# A nanobody against an ABM domain-containing protein

The nanobody covers a surface made of one face of a helix, the strands beside it and the adjoining loops of an ABM domain-containing protein from Pseudomonadota. The helix presents leucines and a valine next to acidic side chains, while the strands and loops are largely polar.

Target sequence: MYVVTVEFVIKPSHLVAFLDAILENAESSLKEEPDCVHFDVCQSHEQPTHFFLYELYNSEMAFQEHLESKHYLEFIQTVGDWVESKEVKVWQRC

Starting nanobody sequence: QVQLAESGGGLVQAGGSLRLSCAASGRGGTLYATGWFRQAPGKERDFVAGILAINDGRYYADSVKGRFTITRDNYKNTLYLQMDSLKPEDTAVYYCKGIYYDFETGRLYGVWGQGTLVTVSS

Predicted complex (target, then binder):
């Protein structure tokens, strides 16, 4: 499986709004993308501004379809100004 | 599942005050976050104010800072929004949202109320 991890650092004033947006994006990904197998959203207890996403896709093509989806594009448009940093890594599930 | 019911909306003059309530009922899990959103006619739903349970932090949109106060009564399971120095641009349907940890699935889920209309006349 194609694994994607994302780390966000979010401006403190927008934490609850970001949490709402990312949970809706995760739900839409699981419901609307047959090849999105898993989507966890995690928030750091020590640094609430820090989020970690763990995503599983059937293939790299499935991840590319996710990046082109309406719900992902709307999510990015919504949260763009709230993000201090974003780091995306890809992995092979063993 | 948790159900949310807003109340306290109405018509108020500019410069006035209003207090919104959101009562949570039903079974569903542990509160993780809760807040208020609003939707003006022809516009998208915008964040207003929220409480994050893990640090008890309170967060406000820039447009309402200093005018609105979010509070929660954990005993009554009720979220409040005190709105002072109201402006015509605060006119919107106000929605309560709760985000809960579901012990059966191990995941967070969101619940919306049905909304309460606030109209601020000039």
């Amino acid at each position: 499986m194609y694994v994607v991890t994302v780390e966000f650092v979010i401006k403190p004033s927008h934490l609850v709004a970001f949490l709402d947006a990312i949970l809706e994006n995760a739900e839409s990904s699981l419901k609307e993308e047959p090849d999105c197998v898993h989507f966890d959203v995690c928030q750091s207890h020590e640094q609430p501004t820090h989020f970690f996403l763990y995503e599983l896709y059937n293939s790299e093509m499935a991840f590319q379809e996710h990046l082109e989806s309406k719900h992902y594009l709307e999510f990015i448009q919504t949260v763009g100004d709230w993000v201090e940093s974003k780091e995306v890594k890809v992995w092979q599930r063993c | 599942q948790v159900q949310l019911a807003e109340s306290g909306g109405g018509l108020v003059q500019a410069g006035g005050s209003l207090r919104l309530s959101c009562a949570a009922s039903g079974r569903g899990g542990t509160l993780y976050a809760t807040g208020w959103f609003r939707q003006a006619p022809g516009k998208e739903r915008d964040f207003v104010a929220g409480i994050l349970a893990i640090n008890d932090g309170r967060y406000y949109a820039d447009s309402v800072k200093g005018r609105f106060t979010i509070t929660r009564d954990n005993y009554k399971n009720t979220l409040y929004l005190q709105m002072d120095s109201l402006k015509p641009e605060d006119t919107a349907v106000y929605y309560c949202k709760g985000i809960y940890y579901d012990f059966e699935t191990g995941r967070l889920y969101g619940v919306w109320g049905q909304g309460t209309l606030v109209t601020v006349s000039s």

All structures and binding outcomes here come from computed models of the interface, not from measurement. Residues are numbered sequentially along each chain, without an antibody numbering scheme. Mutations are always in the binder, and each trial is compared with the parent, the best design up to that point.

At the start, binder Phe47 and Tyr59 cover the beginning of the target helix, and Tyr32, Ile99 and Leu108 cover target Leu19 and Leu23. Binder Lys97 forms salt bridges with target Asp20 and Glu24, and Arg107 with target Asp40.

## The helix and neighboring strands

Trial 1 is Leu52Ser/Arg107Phe. Leu52, in CDR2, lightly contacts target Leu15, Val16, Leu19, Gln43 and Pro48. Arg107, in CDR3, pairs with target Asp40 and hydrogen-bonds to the Phe39 backbone. Predicted binding is greatly reduced, and the variant cannot be placed reliably on the target. Phenylalanine can make neither polar interaction and serine offers little to a hydrophobic patch, so either change could be responsible.

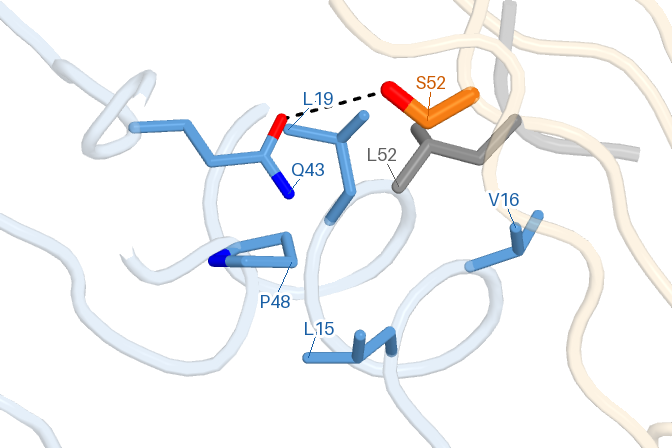
Leu52Ser beside target Leu15, Val16, Leu19, Gln43 and Pro48, with the old side chain in gray, the new one in orange and target residues in blue. In every panel, a dashed line is a polar contact in that particular model; the discussion ignores those that don't recur across predictions.

Trial 2 makes Leu108Pro, at a CDR3 residue resting on target Leu23. Predicted binding is essentially unchanged, and the parent stays. Proline still reaches Leu23, suggesting that a compact nonpolar side chain suffices. Binder Tyr32 loses its contacts with target Leu19 and Gln43, perhaps offset by gains for Leu52 at target Leu15 and Val16 and for Ile54 at target His45.

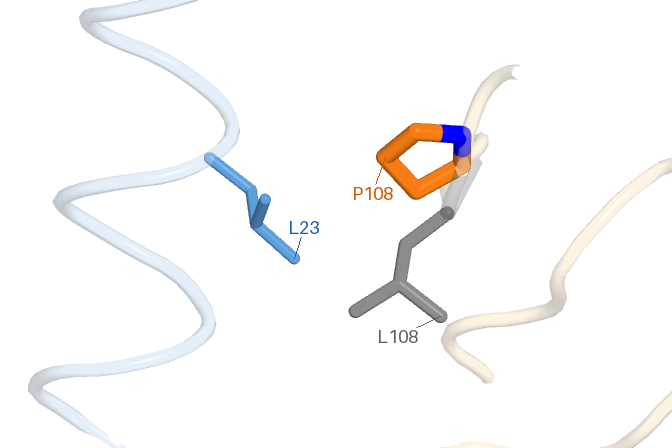
Leu108Pro next to target Leu23.

Trial 3 combines Tyr32Leu/Ile99Glu/Leu108Phe. Tyr32, in CDR1, lies against target Leu19 and hydrogen-bonds to Gln43, Ile99 covers target Leu19 and Leu23, and Leu108 also meets Leu23. The variant comes out far behind in the prediction, with no dependable binding mode. A carboxylate facing leucines, close to target Asp20, is a plausible cause, though the lost hydroxyl and the bulkier residue 108 may also count.

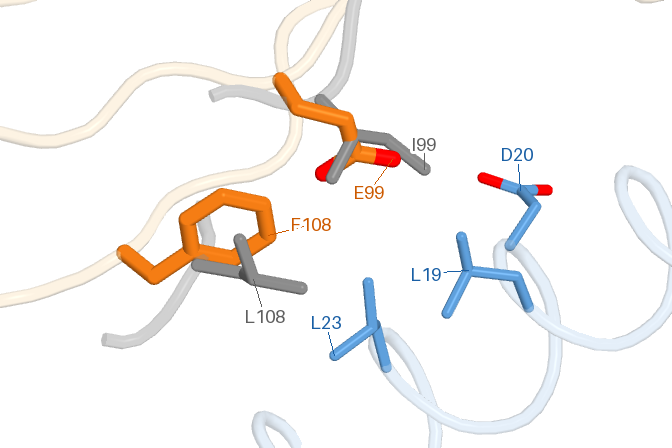
Ile99Glu and Leu108Phe, laid onto the parent's pose, near target Leu19, Asp20 and Leu23.

## The start of the helix and the binder's CDR loops

Trial 4 introduces Thr34Ala/Tyr59Gln/Phe103Tyr. Thr34 grazes target Val16, Tyr59 lies across target Pro12, Ser13, Leu15 and Val16, and Phe103 has no lasting contact. Computed binding goes up, and the variant becomes the parent. Gln59 touches Ser13 and hydrogen-bonds to the Val16 backbone, while Ala34 and Tyr103 engage the target no more than their predecessors did. Binder Ala33, Phe47 and Leu52 gain contacts with target Val16, His14 and Leu15, respectively. Backbone groups in a helix's first turn often lack partners, so an amide may suit this spot, but this trial cannot separate the three mutations.

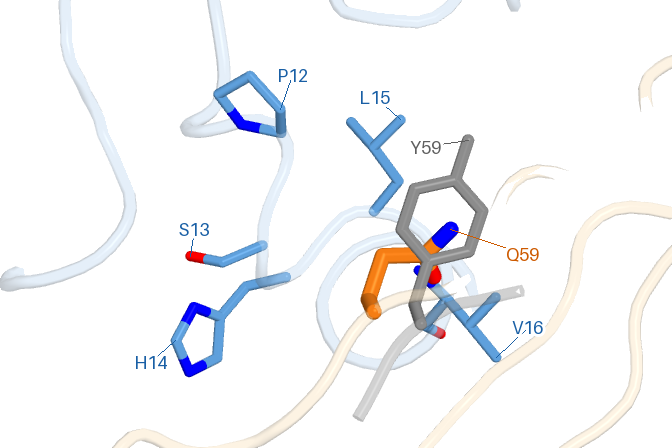
Tyr59Gln beside target Pro12, Ser13, His14, Leu15 and Val16.

In trial 5, Tyr32Ala/Gly35Ala alters a tyrosine that contacts target Leu19 and hydrogen-bonds to Gln43, along with a glycine that has no steady contact. The pair is computed to be strongly unfavorable, and the complex becomes uncertain. Removing the ring probably uncovers Leu19, and a methyl group at position 35 might also crowd the nanobody's own core.

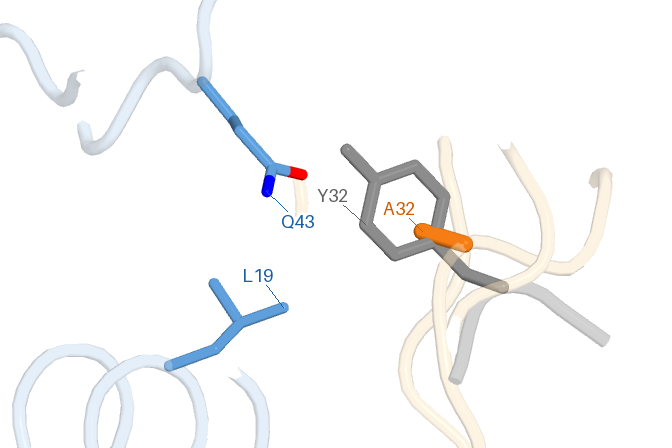
Tyr32Ala near target Leu19 and Gln43.

Trial 6 tests Asp102Ser, at a CDR3 position with no persistent target contact. Predicted binding is improved, and the mutation is carried forward. Ser102 also stays clear of the target, so contacts do not explain the gain. Removing a negative charge may ease the approach to an acidic surface, or the loop may settle differently.

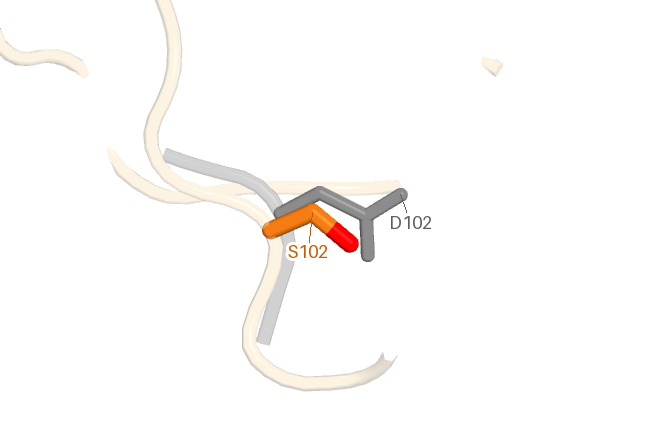
Asp102Ser, with no target residue close enough to be drawn.

Trial 7 applies Ala34Pro/Ile54Arg/Gln59Tyr. Ala34 brushes target Val16, Ile54 rests on target Pro48, and Gln59 contacts target Ser13 and Val16 and bonds to the latter's backbone. Computed binding drops sharply, and no trustworthy arrangement emerges. Proline may distort the binder's strand at position 34, and tyrosine gives up the amide at 59, but the effect of each mutation is unresolved.

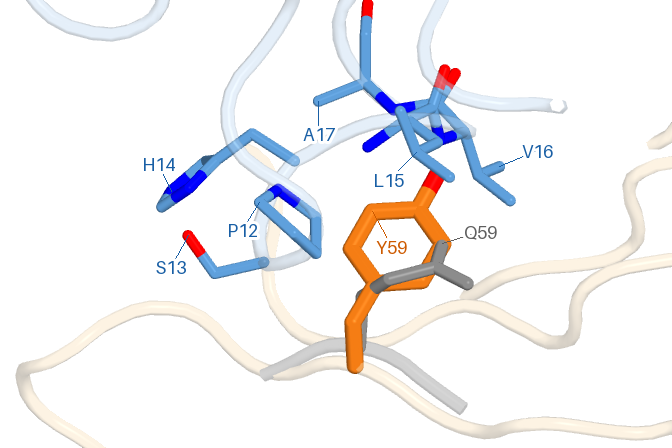
Gln59Tyr, laid onto the parent's pose, beside the target stretch from Pro12 to Ala17.

Trial 8 makes Gln59Tyr alone, replacing the same partner of target Ser13 and Val16. The mutation is expected to hurt, and the parent is kept. Tyrosine again spreads over Pro12, Ser13, Leu15 and Val16, but without the backbone hydrogen bond. Binder Ala33 and Leu52 lose contact with target Val16, and Phe47 with target His14. This isolates a preference for glutamine, probably because it both bonds to the backbone and lets its neighbors sit closer.

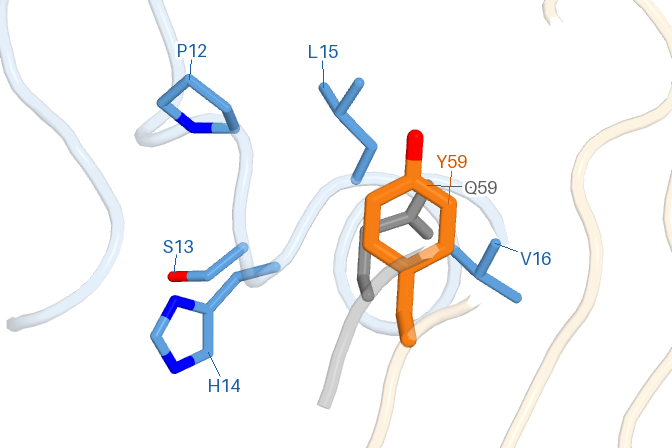
Gln59Tyr against target Pro12, Ser13, His14, Leu15 and Val16.

## CDR2 and the edges of the site

Trial 9 is Asn55His/Leu108Phe. Asn55 only skims target Pro48, and Leu108 sits on target Leu23. In the prediction, this variant falls far behind the parent. His55 now rests on Pro48 and Phe108 still meets Leu23, while binder Phe47 loses target His14. These small differences do not account for so large a drop, though either ring might shift the binder's seating.

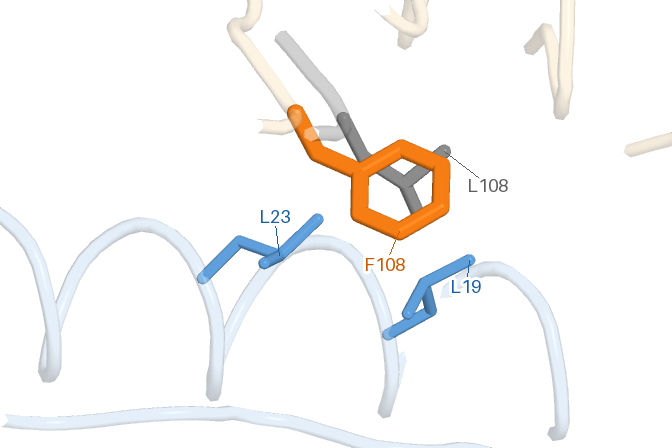
Leu108Phe near target Leu19 and Leu23.

Trial 10 pairs Tyr32Phe/Gln59Phe. Besides their close contacts, Tyr32 hydrogen-bonds to target Gln43 and Gln59 to the backbone of target Val16. Predicted binding is much reduced, and the model cannot settle on a docking position. Neither new side chain can form those bonds. The result agrees with trial 8 on a ring at position 59, but leaves the value of the Tyr32 hydroxyl open.

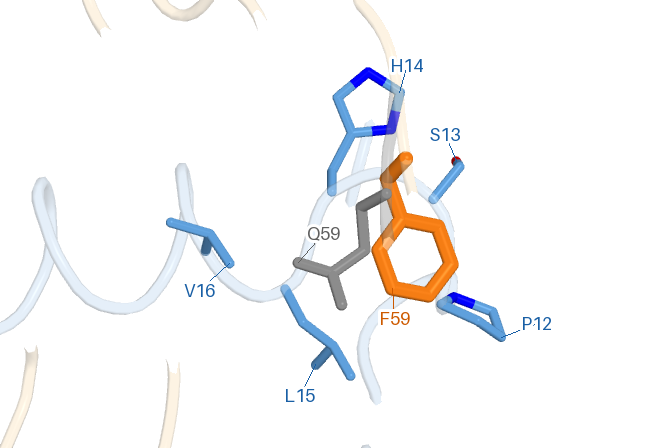
Gln59Phe beside target Pro12, Ser13, His14, Leu15 and Val16.

Trial 11 makes Gly50Tyr, where the binder's backbone passes just within reach of target Val16. The change is computed to be highly unfavorable, leaving no reliable complex. Glycine probably provides room for the start of the helix, which a tyrosine ring would obstruct.

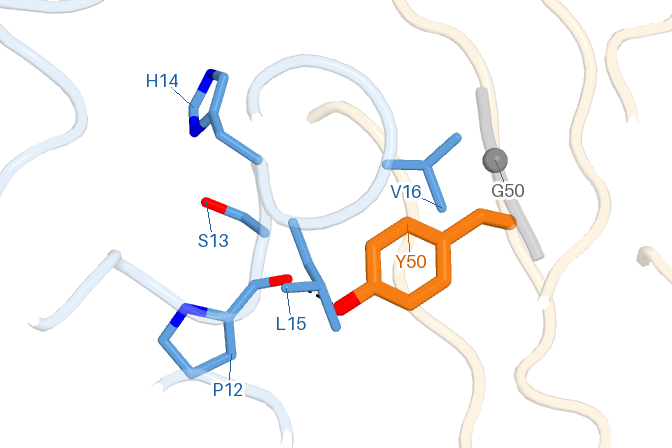
Gly50Tyr near target Pro12, Ser13, His14, Leu15 and Val16.

Trial 12 examines Asn55Lys, at the residue that skims target Pro48. Computed binding holds about level, so the parent keeps Asn55. Lysine lies against Pro48 but forms no salt bridge with nearby target Glu46, and binder Ala33 loses contact with target Val16. Position 55 appears to tolerate a long, flexible side chain without profiting from it.

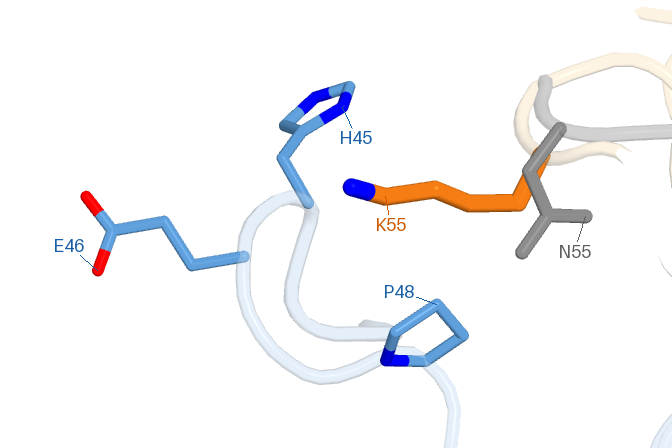
Asn55Lys near target His45, Glu46 and Pro48.

Trial 13 introduces Ala53Val/Ile54Arg. Ala53 has no regular target contact, and Ile54 rests on target Pro48. The variant comes out ahead in the prediction and becomes the parent. Arg54 lies along target His45 and hydrogen-bonds to it and to the Ser44 backbone, while Val53 stays off the target. A long hydrogen-bond donor seems well matched to this polar loop, although valine may contribute by shaping CDR2. The loss in trial 7, which also contained Arg54, therefore more likely arose from the other mutations there.

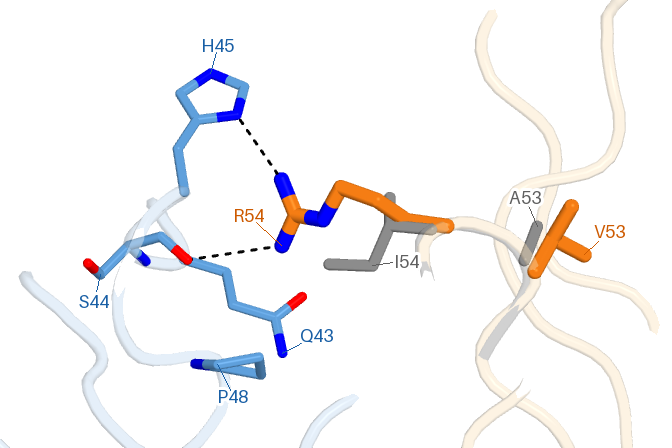
Ile54Arg and Ala53Val near target Gln43, Ser44, His45 and Pro48.

Trial 14 tests Leu52Ile/Arg54Met. Leu52 now sits against target Leu15 and Val16, and Arg54 bonds to target Ser44 and His45. Computed binding goes down steeply. Ile52 keeps the same partners, and Met54 touches Gln43, His45 and Pro48 without hydrogen bonds. Binder Gln59 loses its contact with target Val16 and a bond to the Leu15 backbone, and Leu108 loses target Leu19. Nonpolar contact seems a poor substitute for arginine's bonds, though the branching of Ile52 could also disturb the fit.

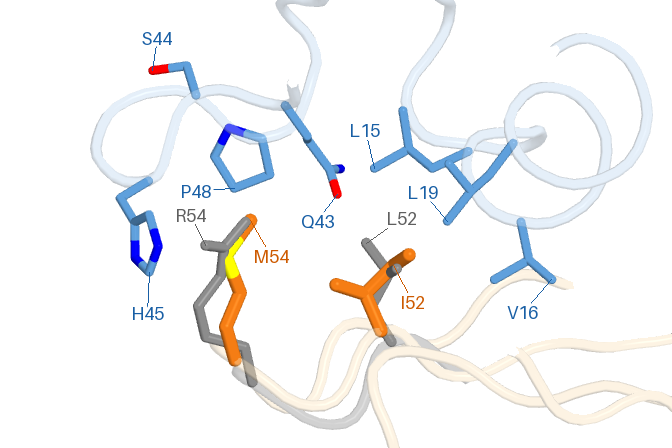
Leu52Ile and Arg54Met among target Leu15, Val16, Leu19, Gln43, Ser44, His45 and Pro48.

## The hydrophobic face of the helix

Trial 15 makes Leu108Trp, where the parent's leucine covers target Leu19 and Leu23. This is expected to hurt badly, and the binder's placement becomes uncertain. Proline was tolerated here, whereas both variants with phenylalanine fared poorly in the predictions, so the site probably has little room for an aromatic ring.

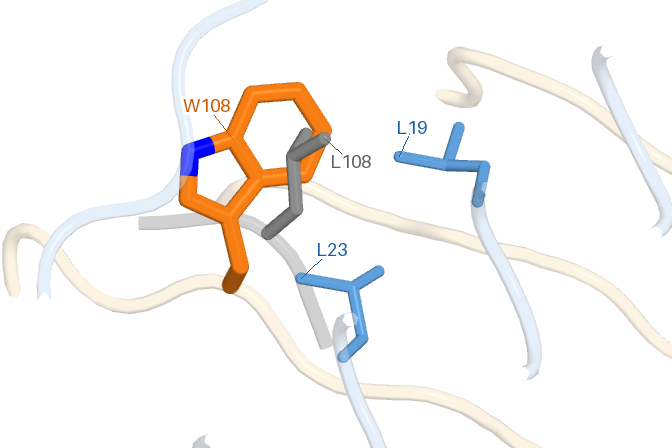
Leu108Trp, laid onto the parent's pose, near target Leu19 and Leu23.

Trial 16 is Ala33Ile/Ala34Gly. Both alanines lie at the limit of contact with target Val16, and Ala33 also with Leu19. Predicted binding falls by a large margin, with no credible docked structure. Isoleucine may crowd the helix, and glycine may loosen the end of CDR1.

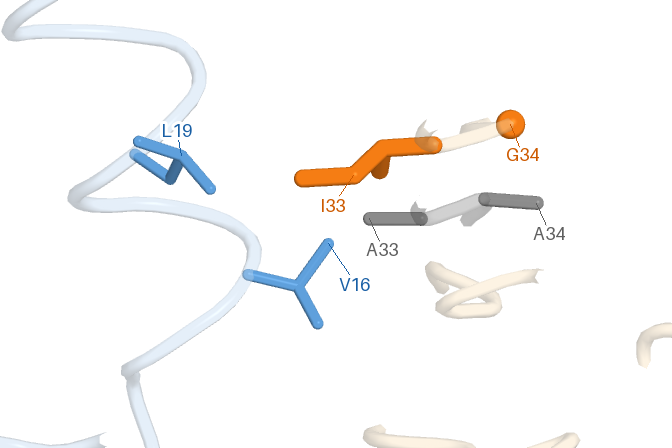
Ala33Ile and Ala34Gly near target Val16 and Leu19.

Trial 17 combines Tyr32Phe/Ala33Leu/Ile51Pro. Tyr32 contacts target Leu19 and bonds to Gln43, Ala33 grazes target Val16 and Leu19, and Ile51 grazes Val16. The combination is computed to be very unfavorable and cannot be positioned with confidence. The missing hydroxyl, added bulk at position 33 and a proline in the strand entering CDR2 are all possible causes.

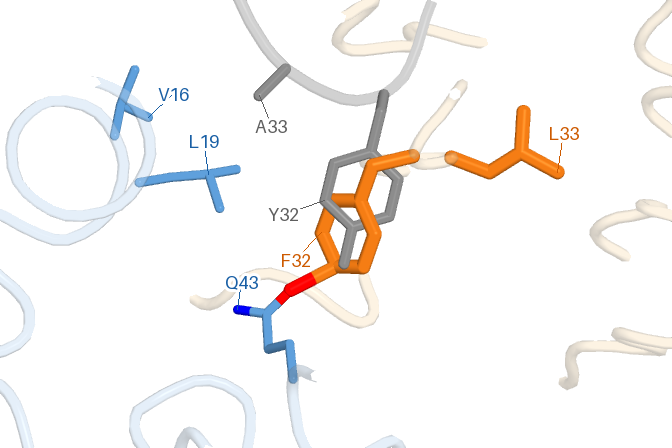
Tyr32Phe and Ala33Leu near target Val16, Leu19 and Gln43.

## The whole interface

The best design is the one from trial 13, carrying Thr34Ala/Ala53Val/Ile54Arg/Tyr59Gln/Asp102Ser/Phe103Tyr. Its interface is modelled with confidence, and its predicted binding is far better than that of the starting nanobody.

Final sequence: QVQLAESGGGLVQAGGSLRLSCAASGRGGTLYAAGWFRQAPGKERDFVAGILVRNDGRQYADSVKGRFTITRDNYKNTLYLQMDSLKPEDTAVYYCKGIYYSYETGRLYGVWGQGTLVTVSS

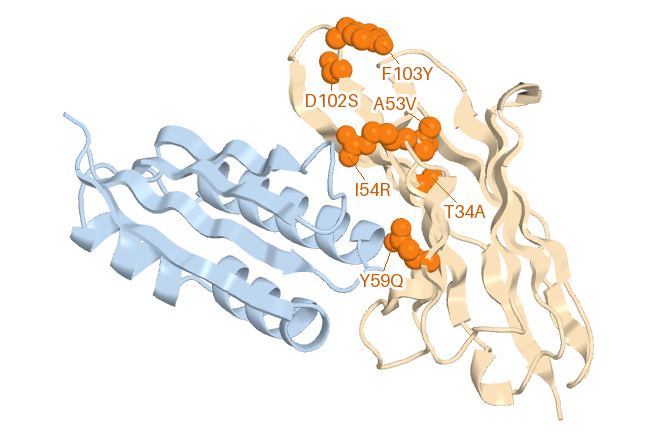
The final complex, with the target in pale blue, the binder in pale orange and the side chains that differ from the start as orange spheres.

The predictions favor a close-fitting nonpolar cover for the target helix. Binder Phe47 and Leu52 surround target Val16, while Tyr32, Ile99 and Leu108 cover the patch formed by target Leu19 and Leu23. Position 108 suits a compact aliphatic residue and position 50 a glycine. Small residues at 33 and 34 also appear suitable, although they were only changed alongside other mutations.

Around this core, the predictions favor polar partners. Glutamine at binder position 59, which bonds to the backbone of target Leu15 and Val16, has direct support, and serine is preferred to aspartate at 102. Arginine at 54, introduced together with Val53, engages target Ser44 and His45. The design also retains the bond from Tyr32 to target Gln43 and the salt bridges from Lys97 to target Asp20 and from Arg107 to target Asp40, none of which was tested alone. Binder Phe37 and Trp112 flank Asp20.

The changes most clearly disfavored are tyrosine at 50 or 59 and tryptophan at 108. With less certainty, the predictions also argue against an acid at 99, prolines at 34 or 51, and nonpolar replacements for the hydrogen-bonding side chains at the rim.